The binder covers a largely helical surface on a STAS/SEC14 domain-containing protein from Saprospira. Aromatic, aliphatic and methionine side chains make up much of this surface, alongside polar groups and loops bearing aspartates.

Target sequence: MDNFMELKGISLHYHPKEHFIEGKFTGVALIDTGAQAMQAIIATIEKHNCPYVFFDVSETLSMLTTAENFEFATSLMEMGFLDDRYRWSIYYKADPHIYEMLHNVIKMQSIAHLYIDNDKESAMKWLMDQKNS

Starting minibinder, 65 residues: MDEEELTRIIKEFLRSFRKRPGRGSERSRAALVFFPWFLYAELVQRKGYSPETVSRVMLEALESV

The predicted pose of the binder on its target:
Amino acid sequence: MDNFMELKGISLHYHPKEHFIEGKFTGVALIDTGAQAMQAIIATIEKHNCPYVFFDVSETLSMLTTAENFEFATSLMEMGFLDDRYRWSIYYKADPHIYEMLHNVIKMQSIAHLYIDNDKESAMKWLMDQKNS
Amino acid sequence: MDEEELTRIIKEFLRSFRKRPGRGSERSRAALVFFPWFLYAELVQRKGYSPETVSRVMLEALESV
């Protein structure tokens, strides 16, 4: 089944009718496996020619230290994860203050290709709206 | 907790990632999203600082750098 892939706690599912990639992380984030997972996501985007990604991290618990988190973020940037040719909608559950902060940060940095919310339907709607613009 | 100390720590951290002469604008912008996100999680979820205080101080620091 070419539309589904699973690797180290990350599942990726291409939805051909809706034309988007659905990802979910259910494991513990580790530095060694993070780069492989991100390569798999990029390869899936390229395989299906689909830059629209919905990524569910609502059940993920990070066991990374502060330094490891920043190393992981650096790896994401180096791999081109935040290229504006992609559209990322991230379903992340936490307290309301983080979303207000993140929405303001994204606006301050003029980033139009990234959305983060604690409401799955809102995150999905934002992503579908990117396809119709 | 000490908001002045938090402000100082957050500003120094953010400045260290923004100071790259010339290029790297996408990396700088990405750092100014992901690093506040992960720093917030460390301060609030692991260290127990107030979500309201950290979010306010983070935004103020970002406007000043």

All structures and binding effects described here are computed, not measured. Each candidate is made from the best design so far, the incumbent, and its mutations carry forward only if it takes that place.

## Candidate 1

Would the Phe13Gln/Leu32Ile variant bind better or worse than the starting design?

Prediction: Neither; about the same. Gln13 only grazes target Phe70, where the old ring packed, while Ile32 keeps the contact with target Gln109. The mutations could be individually neutral or offset each other.

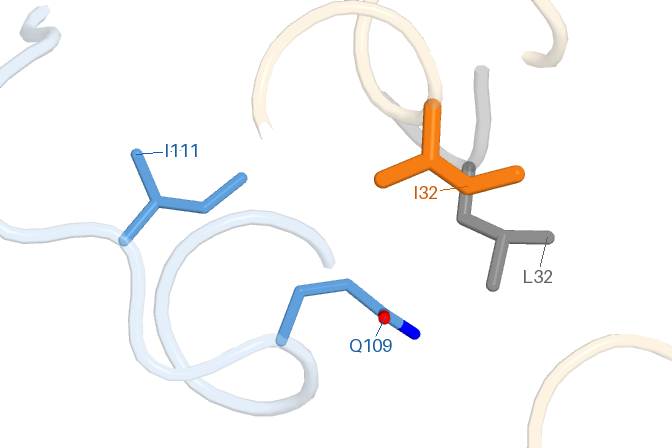
Leu32Ile near target Gln109 and Ile111, with the old side chain gray, the new one orange and target residues blue. The close-ups each come from a single predicted structure, whose polar contacts are dashed; the text goes by what most predictions agree on, which may be fewer bonds.

## Candidate 2

Suppose Phe34Ile and Glu52Lys are introduced. What happens to binding?

Prediction: It likely improves, and both carry forward. The smaller, branched Ile34 keeps target Ala73 and Leu82 and trades Leu76 for Met77, perhaps fitting this nonpolar patch better. Binder position 52 stays against target His97 despite its reversed charge. Either mutation could be responsible.

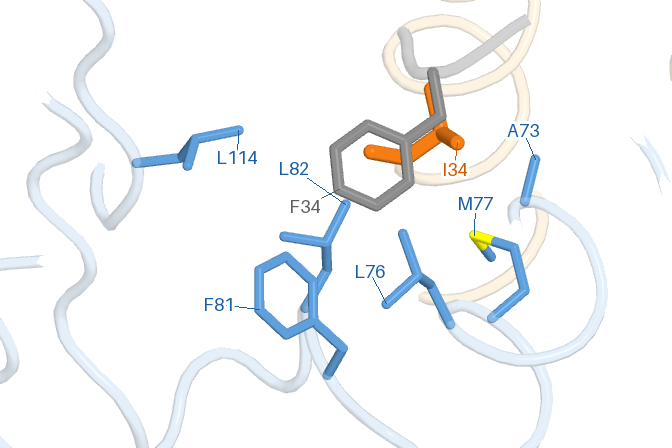
Phe34Ile among target Ala73, Leu76, Met77 and Leu82.

## Candidate 3

If Leu32Tyr and Ile34Phe are made, does binding suffer?

Prediction: Yes, severely. Phe34 regains its original contacts and Tyr32 still meets target Gln109, but binder Val33 loses target Val105 and binder Arg46 loses its hydrogen bond to target Leu64. The two rings together may displace the second helix.

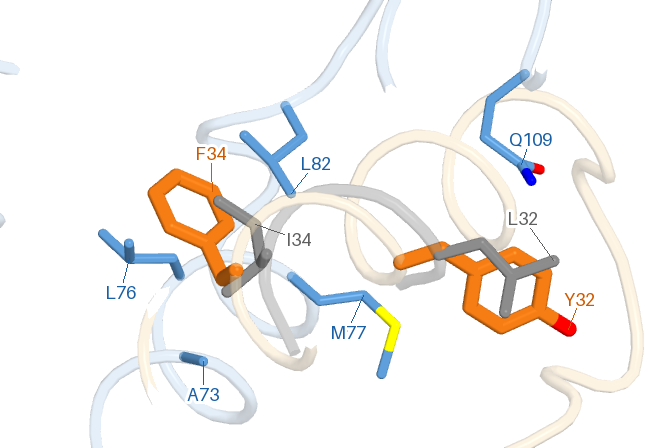
Ile34Phe and Leu32Tyr with target Ala73, Leu76, Leu82 and Gln109.

## Candidate 4

Which better describes the Leu32Ile variant: a stronger binder than the incumbent, or a weaker one?

Prediction: A weaker one. Both isomers rest against target Gln109, so the contacts do not explain the loss. Isoleucine branches closer to the backbone, which generally suits helices less well.

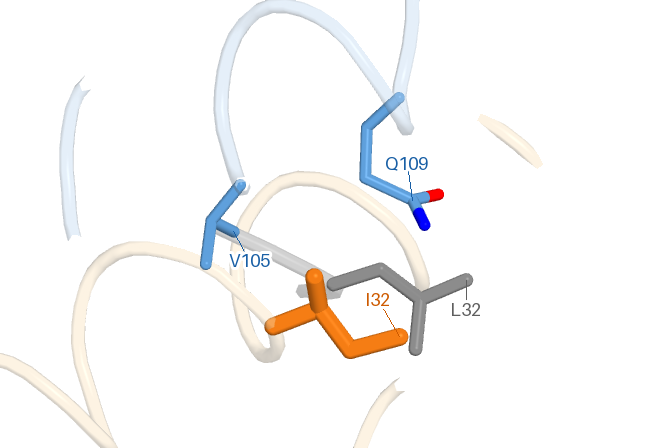
Leu32Ile beside target Val105 and Gln109.

## Candidate 5

Would the Phe13Leu/Phe35Leu/Pro51Glu variant bind better or worse than the incumbent?

Prediction: Far worse, with no reliable bound structure. In the incumbent, both phenylalanines contact target Phe70, and Pro51 lies against target Asp95 and His97. Removing both rings or placing an acid near that aspartate might be costly, but the effects cannot be separated.

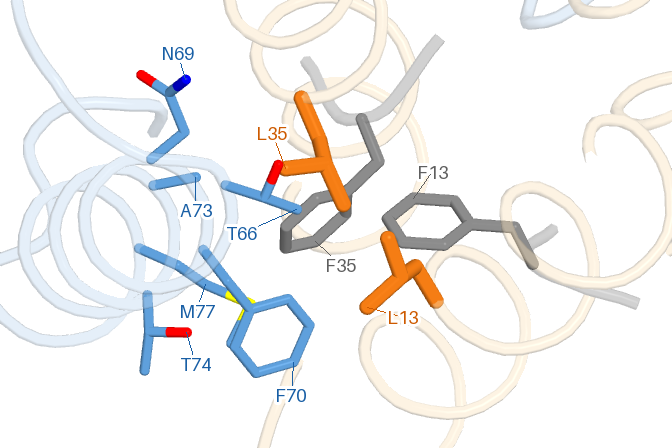
Phe35Leu and Phe13Leu around target Phe70 and Ala73.

## Candidate 6

Suppose the binder gains Arg46Gly and Glu63Pro. How does binding respond?

Prediction: It probably weakens. Gly46 gives up arginine's hydrogen bond to the backbone of target Leu64, while Pro63 still touches target Met108. The lost bond may matter, and both new residues also tend to destabilize helices.

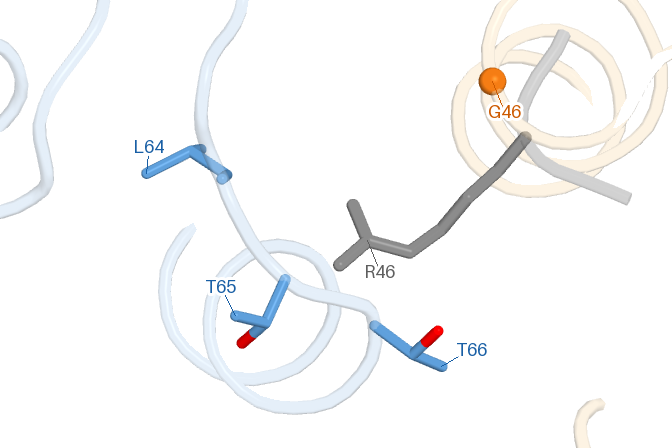
Arg46Gly near target Leu64, Thr65 and Thr66.

## Candidate 7

If Val33Phe and Phe38Trp are made, does binding suffer?

Prediction: Yes, greatly, and the binder cannot be placed with confidence. Binder Val33 normally sits among target Val105, Ile106, Gln109 and Ile111, and binder Phe38 against target Asn69, Phe70, Phe72 and Ala73. Larger side chains may overfill one or both sites.

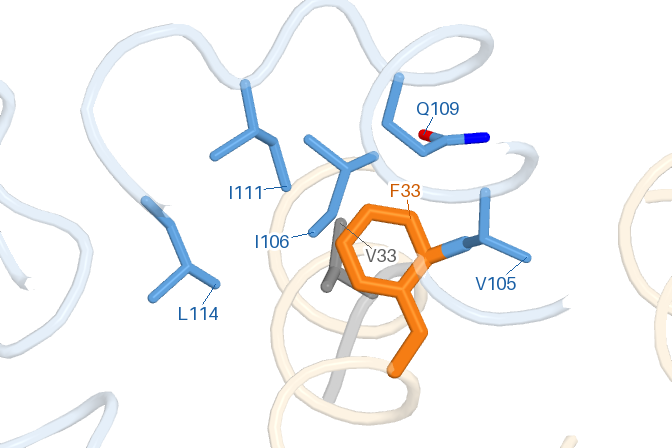
Val33Phe among target Val105, Ile106, Gln109 and Ile111.

## Candidate 8

Is the Ile10Ala/Phe38Leu/Glu42Asp variant a stronger binder than the incumbent, or a weaker one?

Prediction: A much weaker one, whose contacts are uncertain. Leu38 offers less packing surface than phenylalanine, and Asp42 may be too short to keep glutamate's hydrogen bond to target Thr66. Ile10 has no consistent target contact but could support the binder's fold.

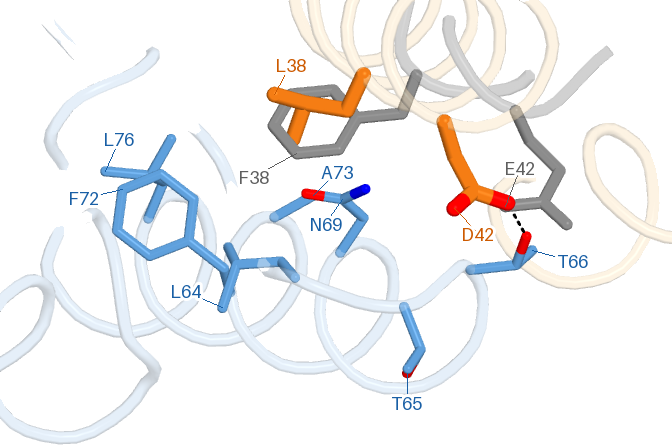
Phe38Leu and Glu42Asp near target Thr66, Asn69 and Phe72.

## Candidate 9

Would the Leu59Lys variant bind better or worse than the incumbent?

Prediction: Worse. Leu59, in the third helix, lies against target Met101 and Asn104, whereas lysine merely brushes the asparagine. Binder Glu63 also loses target Met108. A charged side chain seems a poor substitute for nonpolar packing against methionine.

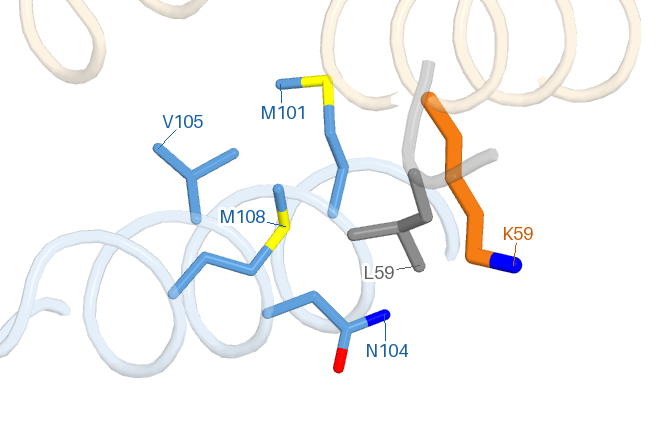
Leu59Lys facing target Met101, Asn104 and Met108.

## Candidate 10

Suppose Arg29Gln, Ala30Leu and Leu59Glu are introduced. What happens to binding?

Prediction: It probably weakens sharply, and no dependable complex emerges. Arg29 normally hydrogen-bonds to the backbone of target Gln109, Ala30 touches target Leu82, and Leu59 covers target Met101. Losing the arginine and again charging position 59 are plausible causes, though neither is isolated.

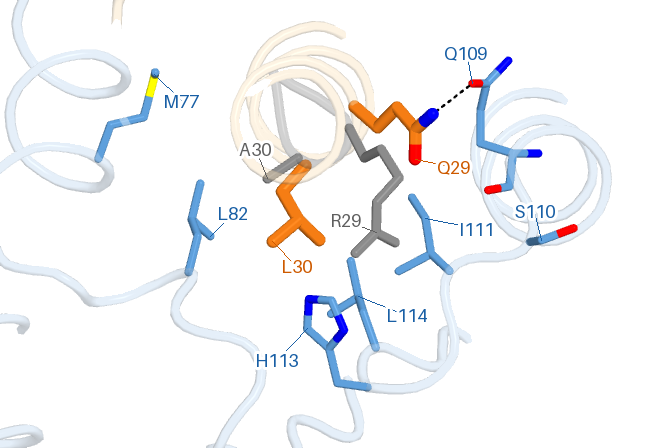
Ala30Leu and Arg29Gln near target Leu82, Gln109 and Ile111.

## Candidate 11

If Leu32Ala and Phe38Val are made, does binding suffer?

Prediction: Yes, it does. Ala32 still reaches target Gln109, but Val38 keeps only target Asn69 and Phe70, losing Phe72 and Ala73. Binder Val33 also parts from target Val105 and Ile111. Valine may underfill the ring's site, although the alanine could contribute too.

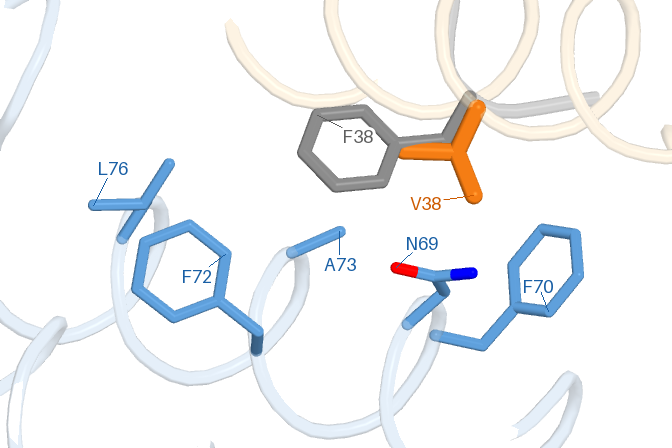
Phe38Val beside target Asn69, Phe70, Phe72 and Ala73.

## Candidate 12

Which better describes the Glu26Ile/Glu63Tyr variant: stronger than the incumbent, or weaker?

Prediction: Neither; it binds about equally. Ile26 removes a negative charge near target Asp83 and Asp84 and rests on Asp84 and His113, but sacrifices a hydrogen bond to the target backbone. These effects may cancel. Tyr63 keeps the contact with target Met108.

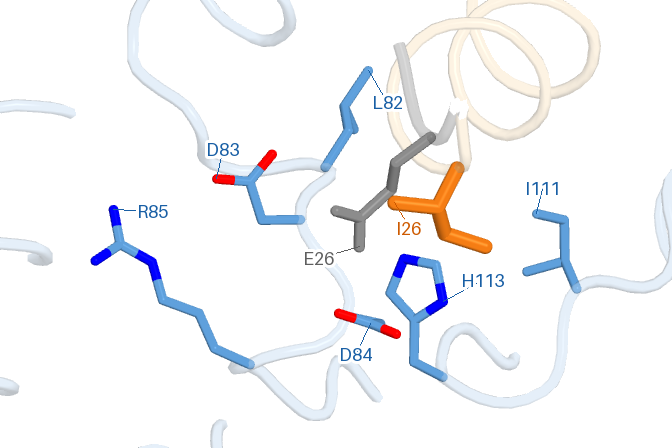
Glu26Ile near target Asp83, Asp84 and His113.

## Candidate 13

Would the Ala30Trp variant bind better or worse than the incumbent?

Prediction: About the same. Alanine touches only target Leu82, while tryptophan adds target Met77, Phe81, Ile111 and Leu114. However, binder Val33 loses target Ile111 and binder Ile34 loses target Leu82, so the ring may partly replace its neighbors' packing.

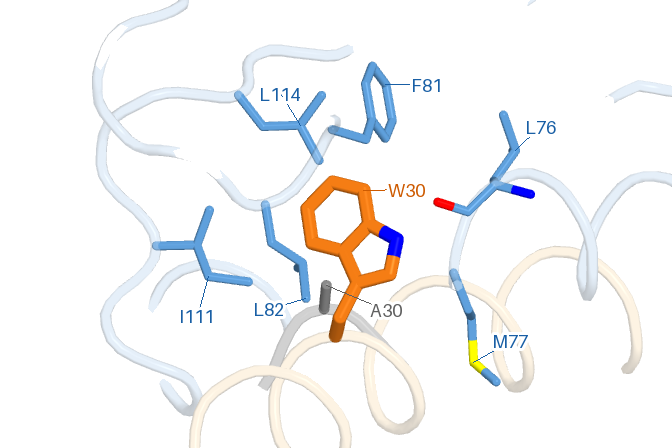
Ala30Trp among target Met77, Phe81, Leu82, Ile111 and Leu114.

## Candidate 14

Suppose Phe13Gln is introduced alone. What happens to binding?

Prediction: It likely improves, making this the incumbent. Position 13 moves from target Phe70 to the more polar Thr66. Further along the first helix, Phe17 gains target Ala73 and Arg20 gains target Met77, suggesting that the helix settles more favorably. Leu32Ile may have masked this benefit in candidate 1.

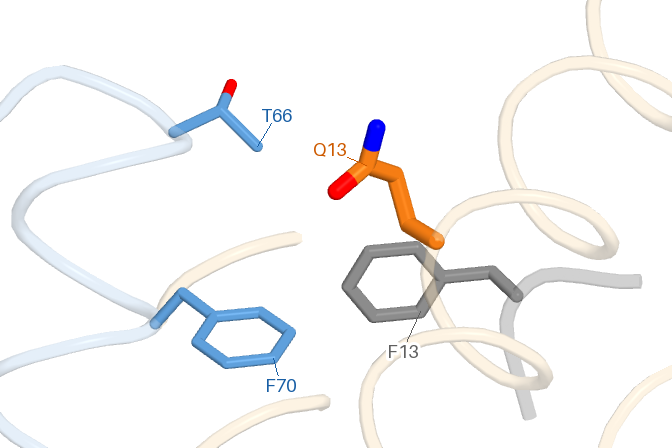
Phe13Gln with target Thr66 and Phe70.

## Candidate 15

If Arg20Asn and Leu62Ile are made, does binding suffer?

Prediction: Yes, it weakens. The shorter Asn20 keeps target Phe70 but loses Thr74 and Met77, and binder Arg27 loses a hydrogen bond to the backbone of target Glu78. Ile62 retains target Val105 and Met108. The contacts point toward position 20 without excluding position 62.

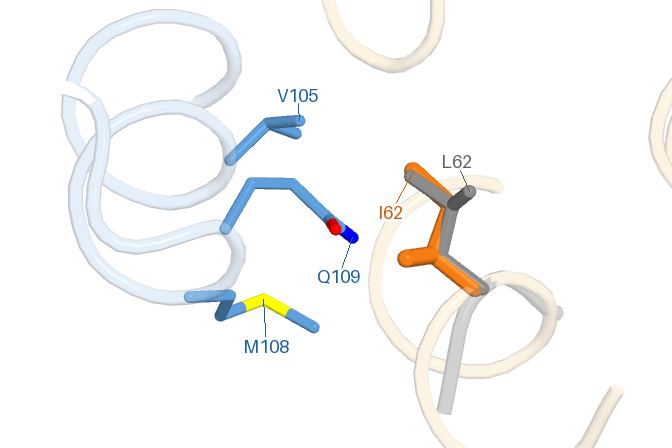
Leu62Ile beside target Val105 and Met108.

## Candidate 16

Is the Pro21Phe/Glu26Val variant a stronger binder than the incumbent, or a weaker one?

Prediction: A stronger one, and both mutations are kept. Pro21 scarcely reaches target Met77, whereas Phe21 covers target Thr74 and Met77, taking over from binder Arg20. Val26 gives up a hydrogen bond to target His113 but meets target Asp84 without a repelling charge. Better packing, less repulsion or both could explain the gain.

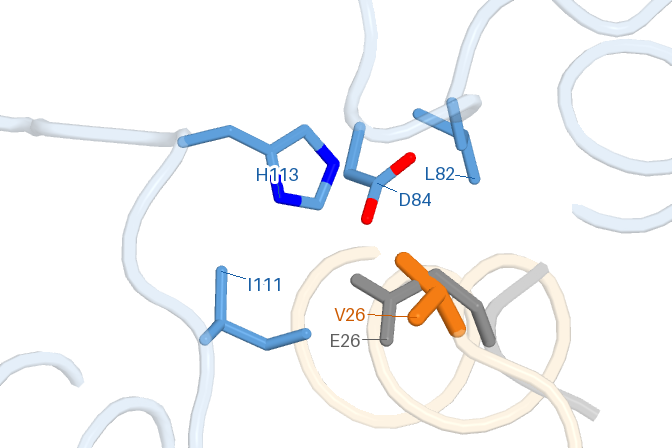
Glu26Val near target Asp84 and His113.

## Candidate 17

Would the Leu32Ile/Phe35Leu/Pro36Ser variant bind better or worse than the incumbent?

Prediction: Better, so all three carry forward. Ile32 stays on target Gln109, and Leu35 keeps target Phe70 while releasing Asn69 and Ala73. Pro36 skims target Met101; Ser36 also skims Leu102 and Val105. Removing a mid-helix proline may relieve strain, but no variant tests that alone. Leu32Ile was unfavorable by itself, so it may be outweighed here or behave differently.

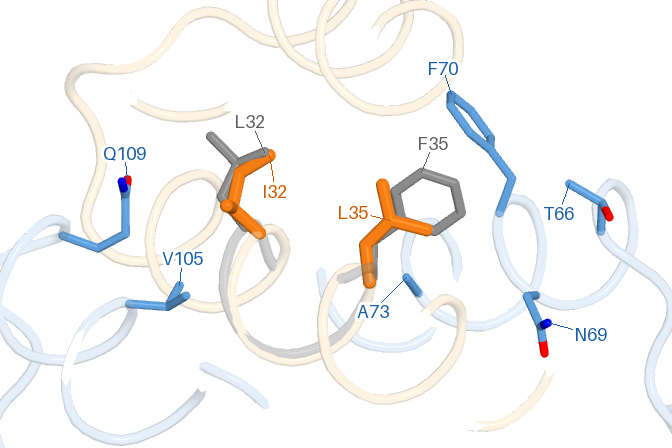
Phe35Leu and Leu32Ile with target Asn69, Phe70, Ala73 and Gln109.

## Candidate 18

Suppose Arg29Phe is introduced. What happens to binding?

Prediction: It probably weakens greatly. Phenylalanine still contacts target Gln109 and Ile111 but cannot donate arginine's hydrogen bond to the Gln109 backbone. Binder Ile32 and Val33 also lose that glutamine, suggesting that the arginine anchors this stretch of helix.

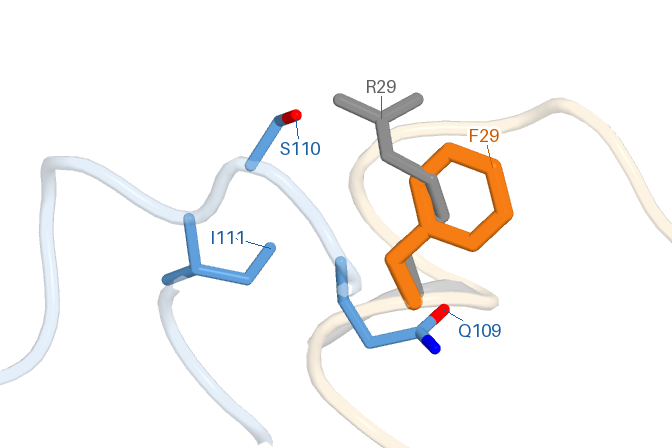
Arg29Phe beside target Gln109, Ser110 and Ile111.

## What this target wants

The overall best is candidate 17, predicted to bind far better than the start through a confidently modelled interface. It carries Phe13Gln, Pro21Phe, Glu26Val, Leu32Ile, Phe34Ile, Phe35Leu, Pro36Ser and Glu52Lys.

Final sequence: MDEEELTRIIKEQLRSFRKRFGRGSVRSRAAIVILSWFLYAELVQRKGYSPKTVSRVMLEALESV

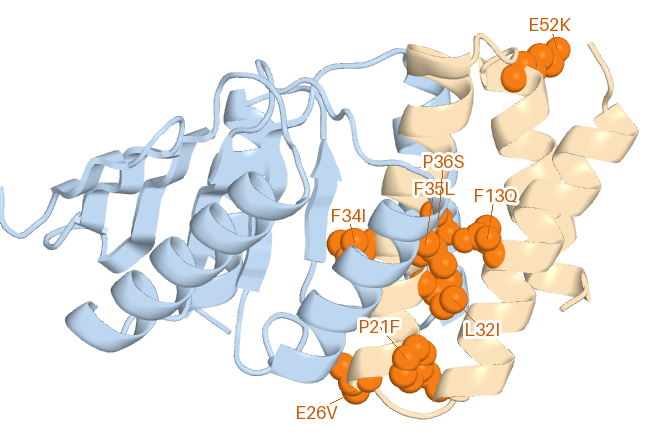
The final complex, with the target pale blue, the binder pale orange and side chains that differ from the start as orange spheres.

The predictions favor a second helix with closely fitted nonpolar side chains: compact Val33 against target Val105 and Ile106, Ile34 against target Ala73 and Leu82, and Phe38 against target Asn69 and Phe72. Binder Trp37 and Tyr40 also make extensive contacts, though neither is varied. Hydrogen bonds flank this core, from binder Arg29, Glu42 and Arg46 to target Gln109, Thr66 and Leu64, respectively. Only Arg29 among these is tested alone.

On the other helices, the predictions favor polar Gln13 near target Thr66 and nonpolar Leu59 against target Met101. An aromatic residue at binder position 21, an uncharged one at 26 and serine at 36 are supported only in combination with other mutations.

The predictions argue against removing Arg29 or charging binder position 59. Every candidate that resizes Phe38 or replaces Val33, Glu42 or Arg46 also fares worse, always alongside other changes. Extra bulk at binder position 30 brings no predicted gain, even when it touches more of the target.